The starting design is a 63-residue helical minibinder that lays its first two helices against the strands and adjoining loops of Fas apoptotic inhibitory molecule 1.

Target: MTDVVAKWDVAMADGVHQVQFEHGTTSGKRVIIVDGKEILRKNWMFRLVGQETFNVGSQKATVHIEAVSGFQYEYTLEVGGKPLKKFVENRKKTAKVWTLLLDGIETRIVLEKDTMEVWVNGEVVETAGEFDDDGTVTHFTWGNHACYIQAVSSGKKREGIVHSLIIDGNEITESLE

Starting binder: MSRREELKRRGMRKARKLGLSEIEAYRLMEVMEDASEEEMEEMLKVKSAEEMRAGIRELERQR

In silico complex, binder last:
């Protein structure tokens, strides 16, 4: 861990993945660690710049190494063929995330808007959906908790759909992440 | 209630009458957020679920 030059968080439906990159600016060493597991190690590389492609969850990721000056380098991450910033922006449009303590357990609930799938702590759960004139409701159960996500169209001056998560009759207002 | 809000509610009501699923209704909500009033009015003229699905797909393509 002495040559760690970059760390990135990649939020996906199944969880938030941590990517760490080590680079030796003389040796050309490259080490990629995903969620604490070493997935790639090259202890010596003739080329001090370049890229490495690997998997993060269901996505392909690429670390780019570029020279800024003499022995200074810039490290960037692509996910799904897009710069990390664009991937994150797209995730904000396609998913809704709630984090909370439920029975003392950290719980992450994700609605994938393209499929209406609900993920809880990395597991897809069975859902039942309904809708009326005002919007949709997606019901699911987690443990002994009755849960639903309500989605309603916003007002005239506001773009987008407003999502609310209700667990045992209590509204969960937002992700703290 | 504004005209946009009225058209959106009518669209959802029509989706229910035509038998669209929750996922399809959600997709309709998404496209209506950006649709013009004229586009929403045209959506209300469809006579079948398949016509509504086609309209949803077209509006999604334009986004």
């Amino acid at each position: 861990m002495t040559d760690v030059v970059a760390k990135w968080d990649v939020a996906m439906a199944d969880g938030v993945h941590q990517v760490q990159f080590e680079h030796g600016t003389t040796s050309g060493k490259r080490v990629i660690i995903v969620d604490g597991k070493e997935i790639l190690r090259k202890n010596w590389m003739f080329r001090l710049v370049g890229q490495e492609t690997f998997n993060v969850g269901s996505q392909k990721a690429t670390v780019h190494i570029e020279a800024v000056s003499g022995f200074q380098y810039e490290y960037t991450l692509e996910v799904g063929g897009k710069p990390l910033k664009k991937f994150v922006e797209n995730r904000k449009k396609t998913a809704k995330v709630w984090t909370l303590l439920l029975d003392g357990i950290e719980t992450r609930i994700v609605l994938e808007k393209d499929t209406m799938e609900v993920w809880v702590n990395g597991e897809v759960v069975e859902t039942a959906g309904e809708f009326d004139d005002d919007g949709t409701v997606t019901h699911f159960t987690w443990g002994n908790h009755a849960c639903y996500i309500q989605a309603v169209s916003s007002g005239k001056k506001r773009e987008g759909i407003v999502h609310s998560l209700i667990i045992d009759g209590n509204e969960i207002t937002e992700s703290l992440e | 209630m504004s005209r946009r809000e009225e058209l959106k509610r009518r669209g959802m009501r029509k989706a229910r009458k035509l038998g669209l699923s929750e996922i399809e209704a959600y997709r309709l909500m998404e496209v209506m957020e950006d649709a013009s009033e004229e586009e929403m009015e045209e959506m209300l003229k469809v006579k079948s679920a398949e016509e509504m699905r086609a309209g949803i797909r077209e509006l999604e393509r334009q986004r």

Binder helix 1 presents R9, R13 and R16 to the acidic target loop at D133 and D134. The binder's M12, A15, R16 and A25 surround target F131. On binder helix 2, Y26 lies among target K113, M116, T136, A151, I161 and H163, with M29 and E33 continuing along target I161.

All structures and binding effects here are computed, not measured. Each mutant is built on and compared with the incumbent, the best design so far. Residues belong to the binder unless labelled as the target's.

## Mutant 1

E5->R/R16->E/A25->I is predicted to be strongly deleterious. R16 rested on target F131 and D132 and paired with D133, whereas E16 holds no stable contact, plausibly because the acidic loop repels it. I25 still meets target F131, and R5 remains peripheral.

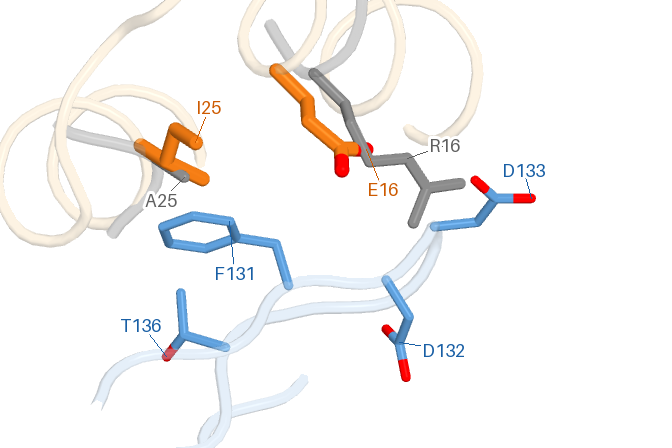
R16->E and A25->I near target F131, D132 and D133, with old side chains gray, new ones orange and target residues blue. Each close-up shows one of several predicted models, with close polar atoms joined by dashes; the text follows the consensus of the predictions, so the two can differ.

## Mutant 2

With R13->W/L20->N/S21->E/Y26->F, predicted affinity falls. The binder moves to another site, where W13 meets target T26, L48 and F71, and E21 pairs with target R47. F26 has no lasting contact. Losing both the Y26 hydrogen bond to target H163 and the R13 salt bridge to target D133 may release the original pose.

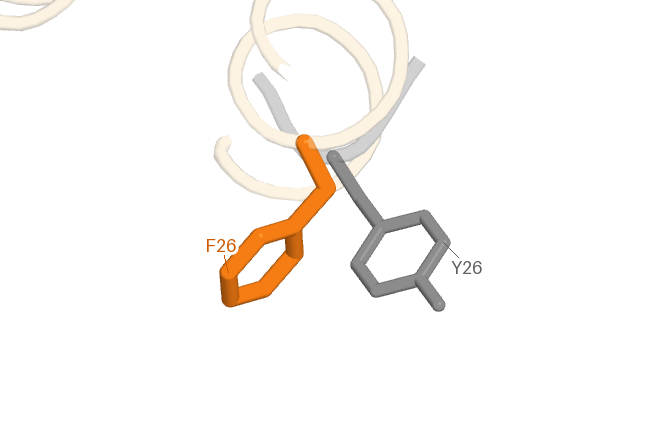
Y26->F, with the old binder superposed on the mutant's pose and no target residue near enough to draw.

## Mutant 3

Predicted affinity falls sharply for E5->N/R16->D/A25->I. No reliable binding mode emerges. As in mutant 1, an acid replaces the arginine beside target D133 and a branched side chain replaces the alanine against target F131, so repulsion, crowding or both may be responsible.

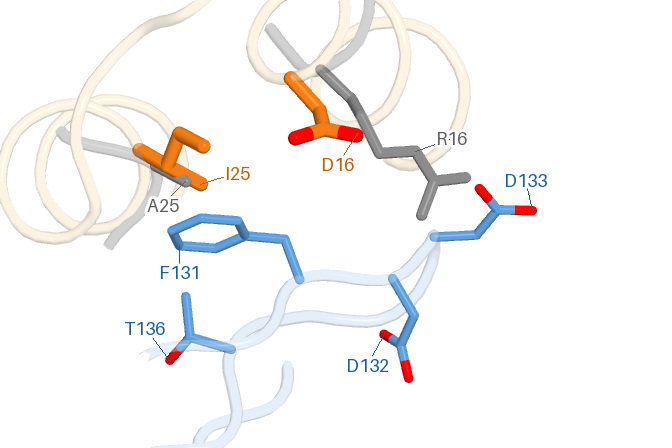
R16->D and A25->I beside target F131, D132 and D133.

## Mutant 4

R9->H/M12->L/L20->Y is predicted to be beneficial and becomes the incumbent. H9 replaces the arginine's salt bridges with a hydrogen bond to target D134. L12 keeps target F131 and D133, exchanging G135 for D134. Y20 settles against target F131, which leucine only grazed, and R27 gains a hydrogen bond to the target D114 backbone. Better enclosure of the exposed phenylalanine may help, although no mutation is isolated.

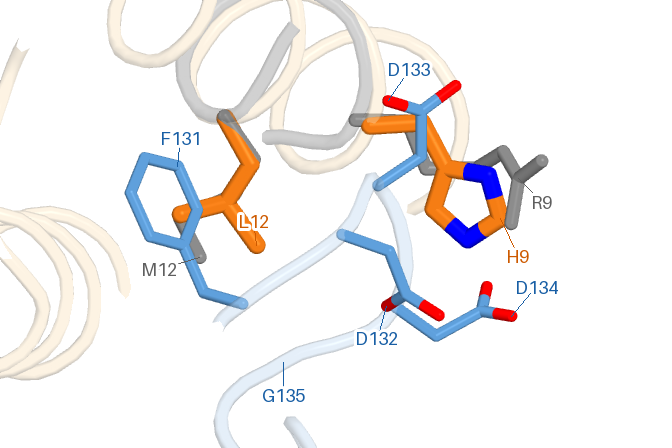
M12->L and R9->H along target F131 to G135.

## Mutant 5

L12->K/A15->I/Y26->R/E33->A is predicted to be highly deleterious. The model finds no dependable pose. Charges replace L12, which covered target F131, and Y26, which lay against target M116 and I161. Neither nonpolar patch is likely to suit them, and A33 cannot keep the hydrogen bond to target S153.

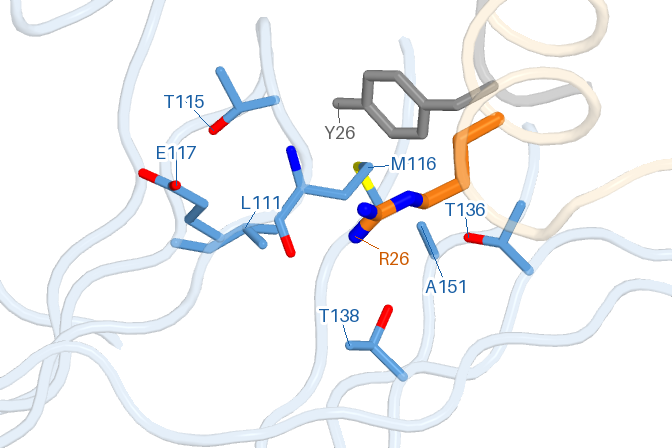
Y26->R, superposed on the incumbent's pose, near target M116, T136 and A151.

## Mutant 6

For E5->S/H9->Y/R16->T/E33->L, predicted affinity drops steeply. The binder repositions: Y9 leaves target D134 to hydrogen-bond with T138, S5 pairs backbones with target F131, and T16 meets target M116. These contacts apparently do not replace those that H9, R16 and E33 made with target D134, D133 and S153.

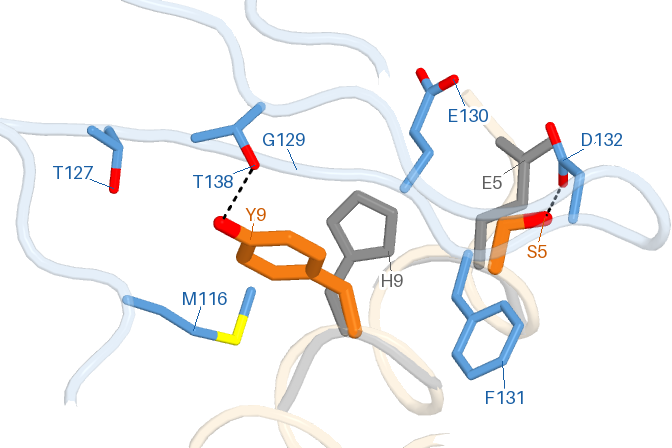
H9->Y and E5->S near target E130, F131 and T138, with the old binder superposed on the mutant's pose.

## Mutant 7

A large fall in predicted affinity follows L12->E/A15->M/E22->Q/E33->H. The placement becomes uncertain. E12 would put an acid beside target D133 and D134, and M15 could crowd target F131. The hydrogen bonds from E22 and E33 to target T138 and S153 are also at risk.

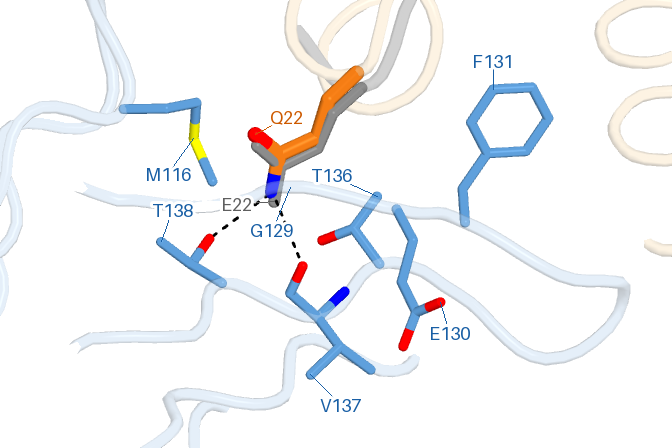
E22->Q near target G129, T136 and T138.

## Mutant 8

A25->D/M29->E/E30->Q/E33->K is predicted to be severely deleterious. No convincing complex forms. A25 faced target F131, and M29 covered target G135, V152 and I161. Burying carboxylates there would probably cost hydration with little in return, while K33 reverses the charge beside target S153.

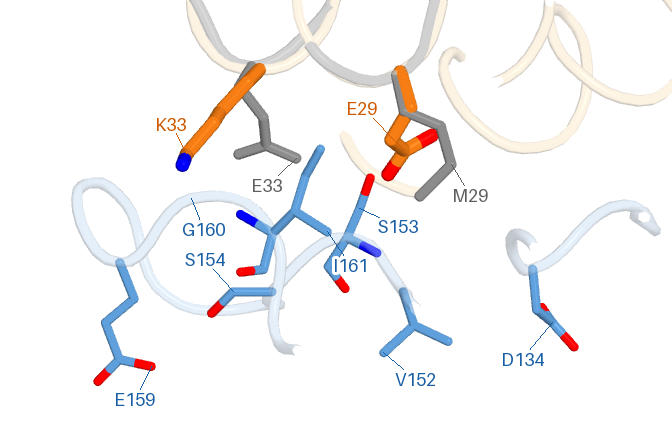
M29->E and E33->K, superposed on the incumbent's pose, near target V152, S153 and I161.

## Mutant 9

Predicted affinity falls heavily with H9->K/L12->K/R13->S/I23->N. The pose is unresolved. Although lysines should complement the acidic target loop, the mutant gives up leucine against target F131, the R13 salt bridge to target D133, and isoleucine against target T115 and M116. Added positive charge seems insufficient compensation.

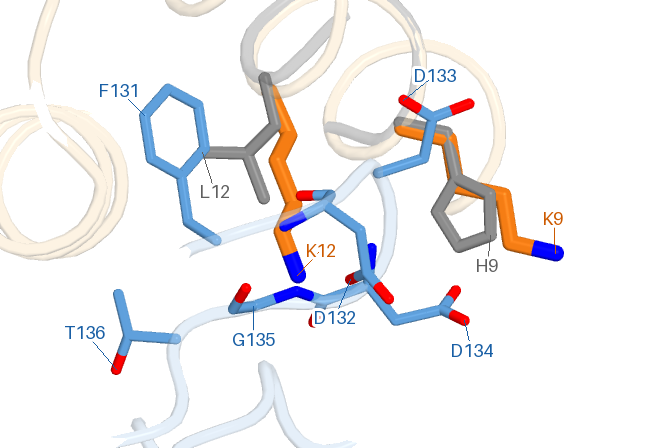
L12->K and H9->K, superposed on the incumbent's pose, beside target F131, D133 and D134.

## Mutant 10

R16->F/Y26->Q/M29->V is predicted to be strongly deleterious. The binder has no well-defined position. F16 cannot pair with target D133, Q26 lacks the ring that spanned target M116 to H163, and V29 may be too short to reach target V152 and I161.

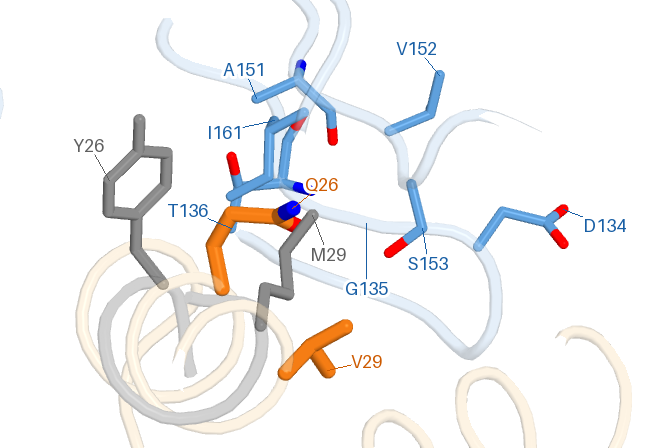
Y26->Q and M29->V, superposed on the incumbent's pose, near target A151, V152 and I161.

## Mutant 11

With E5->D/I23->V/A25->S, predicted affinity falls greatly. V23 keeps target M116 but loses T115, while S25 still touches target F131. Elsewhere, R16, Y20 and R27 lose their links to target D133, F131 and D114, respectively. A hydroxyl may sit poorly against the phenylalanine, but the local contacts do not fully explain so large an effect.

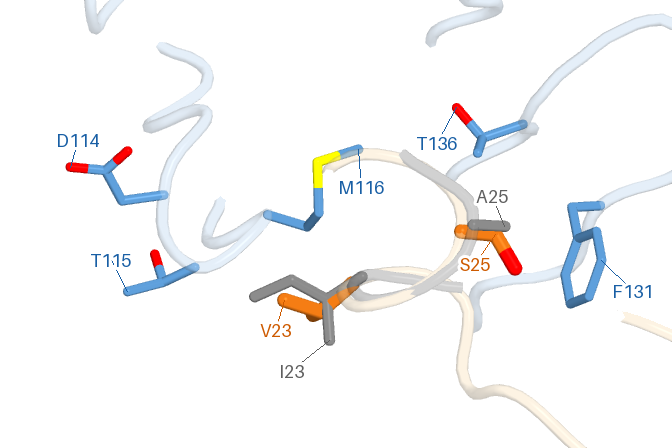
I23->V and A25->S beside target T115, M116 and F131.

## Mutant 12

A15->G/E22->D/E33->A is predicted to be deleterious. G15 scarcely reaches target F131. The shorter D22 stays near target G129 but loses the hydrogen bond to T138, and A33 relinquishes target S153, G160 and I161. Side-chain reach appears to matter, although glycine may also destabilize the helix.

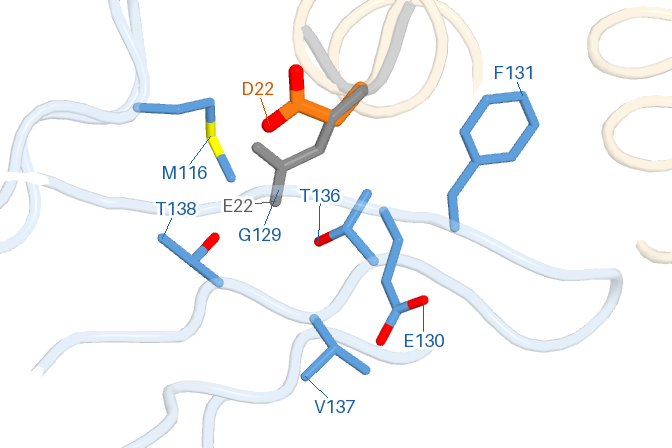
D22 replacing E22 near target G129, E130 and T138.

## Mutant 13

Predicted affinity declines sharply for E5->D/K8->T/R16->K/Y26->L. L26 retains only target M116 and I161, losing the tyrosine's wider footprint and its hydrogen bond to H163. K16 exchanges the salt bridge to target D133 for a hydrogen bond to the F131 backbone. Positions 5 and 8 remain marginal, so the changes at 16 and 26 are the likelier causes.

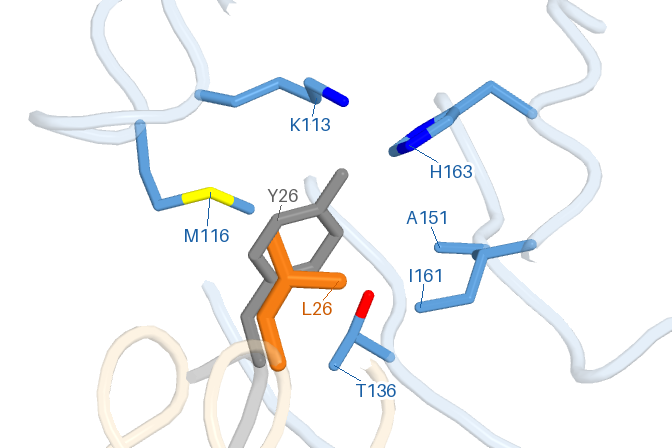
Y26->L among target M116, I161 and H163.

## Mutant 14

Predicted affinity rises with E6->R/H9->K/S21->T/D34->T, and this mutant becomes the incumbent. K9 lies against target D133 and forms a salt bridge with D134, where histidine made a hydrogen bond. R6, T21 and T34 make little or no contact. M29 gains target A151, while R27 loses target D114. The new ion pair and a more positive binder plausibly suit the acidic loop. K9 also appeared in mutant 9, suggesting that the accompanying mutations caused that loss.

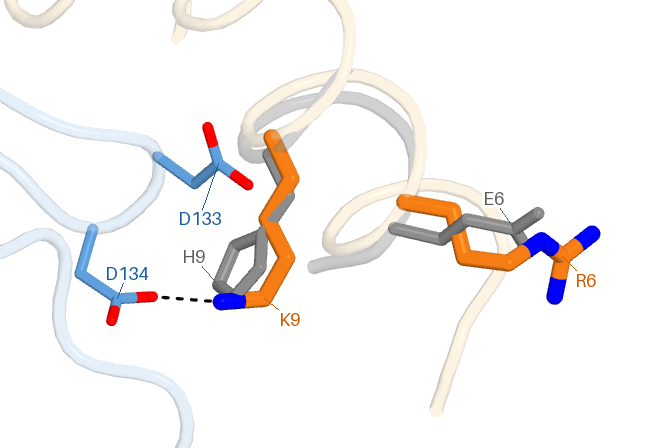
H9->K and E6->R with target D133 and D134.

## Mutant 15

K9->R/E22->F/I23->N is predicted to be neutral, and the incumbent stays. R9 pairs with both target D133 and D134. F22 loses the hydrogen bond to target T138 but spreads onto E130 and V137. N23 only brushes target T115 and M116, and Y20 loses target F131. Gains and losses may cancel.

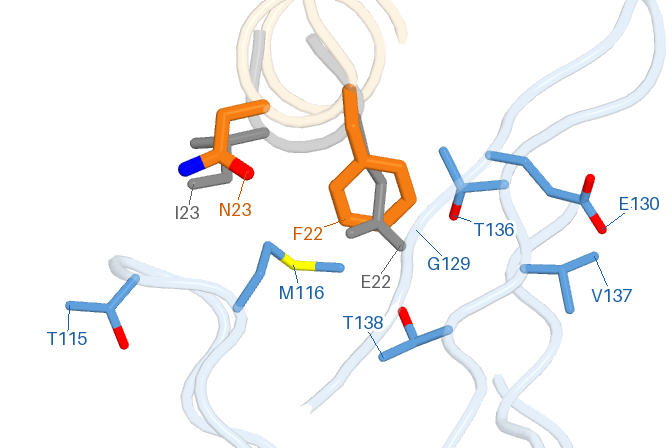
E22->F and I23->N near target M116, E130 and V137.

## Mutant 16

For R16->S/Y20->I/E22->K/E30->Y, predicted affinity falls. S16 keeps target F131 but loses D132, and I20 makes only glancing contact with F131. K22 preserves the hydrogen bond to target T138. Y30 meets target I161 as Y26 loses it. Thinner coverage of target F131 and a displaced Y26 are plausible causes.

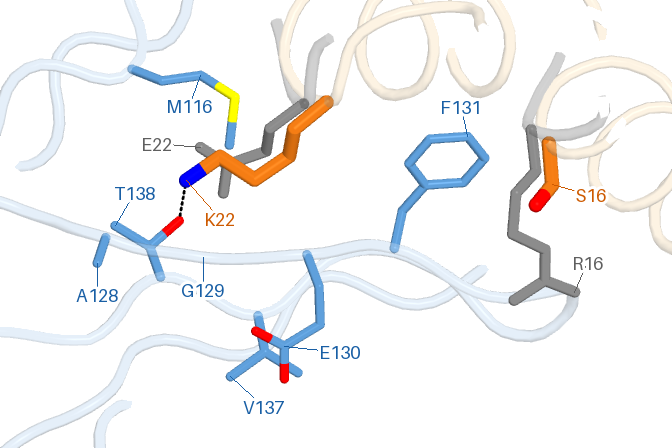
E22->K and R16->S near target G129, F131 and T138.

## The resulting design and the target's requirements

Mutant 14 is the best design overall, with a confidently modelled interface and higher predicted affinity than the start. It carries E6->R/R9->K/M12->L/L20->Y/S21->T/D34->T.

Final binder: MSRRERLKKRGLRKARKLGYTEIEAYRLMEVMETASEEEMEEMLKVKSAEEMRAGIRELERQR

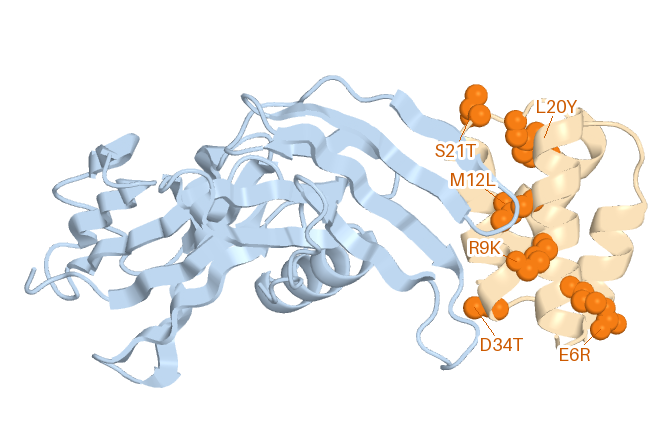
The final complex, with the target pale blue, the binder pale orange and side chains that differ from the start as orange spheres.

Because mutations always come in groups, preferences at single positions are inferences. At target D133 and D134, the predictions favor lysine or arginine at binder position 9 and arginines at 13 and 16. Around target F131, they favor leucine at 12, tyrosine at 20 and small alanines at 15 and 25.

On helix 2, they favor Y26 for its broad packing and hydrogen bond to target H163, M29 for nonpolar reach to target V152 and I161, and E33 for its bond to target S153. Every mutant altering one of these has lower predicted affinity. Positions 22 and 23 appear more tolerant, accepting phenylalanine and asparagine in one combination.

The predictions disfavor acids facing the acidic loop, charges on the nonpolar contacts at 12, 26 and 29, bulkier or polar residues at 15 and 25, and shorter side chains that no longer reach their partners.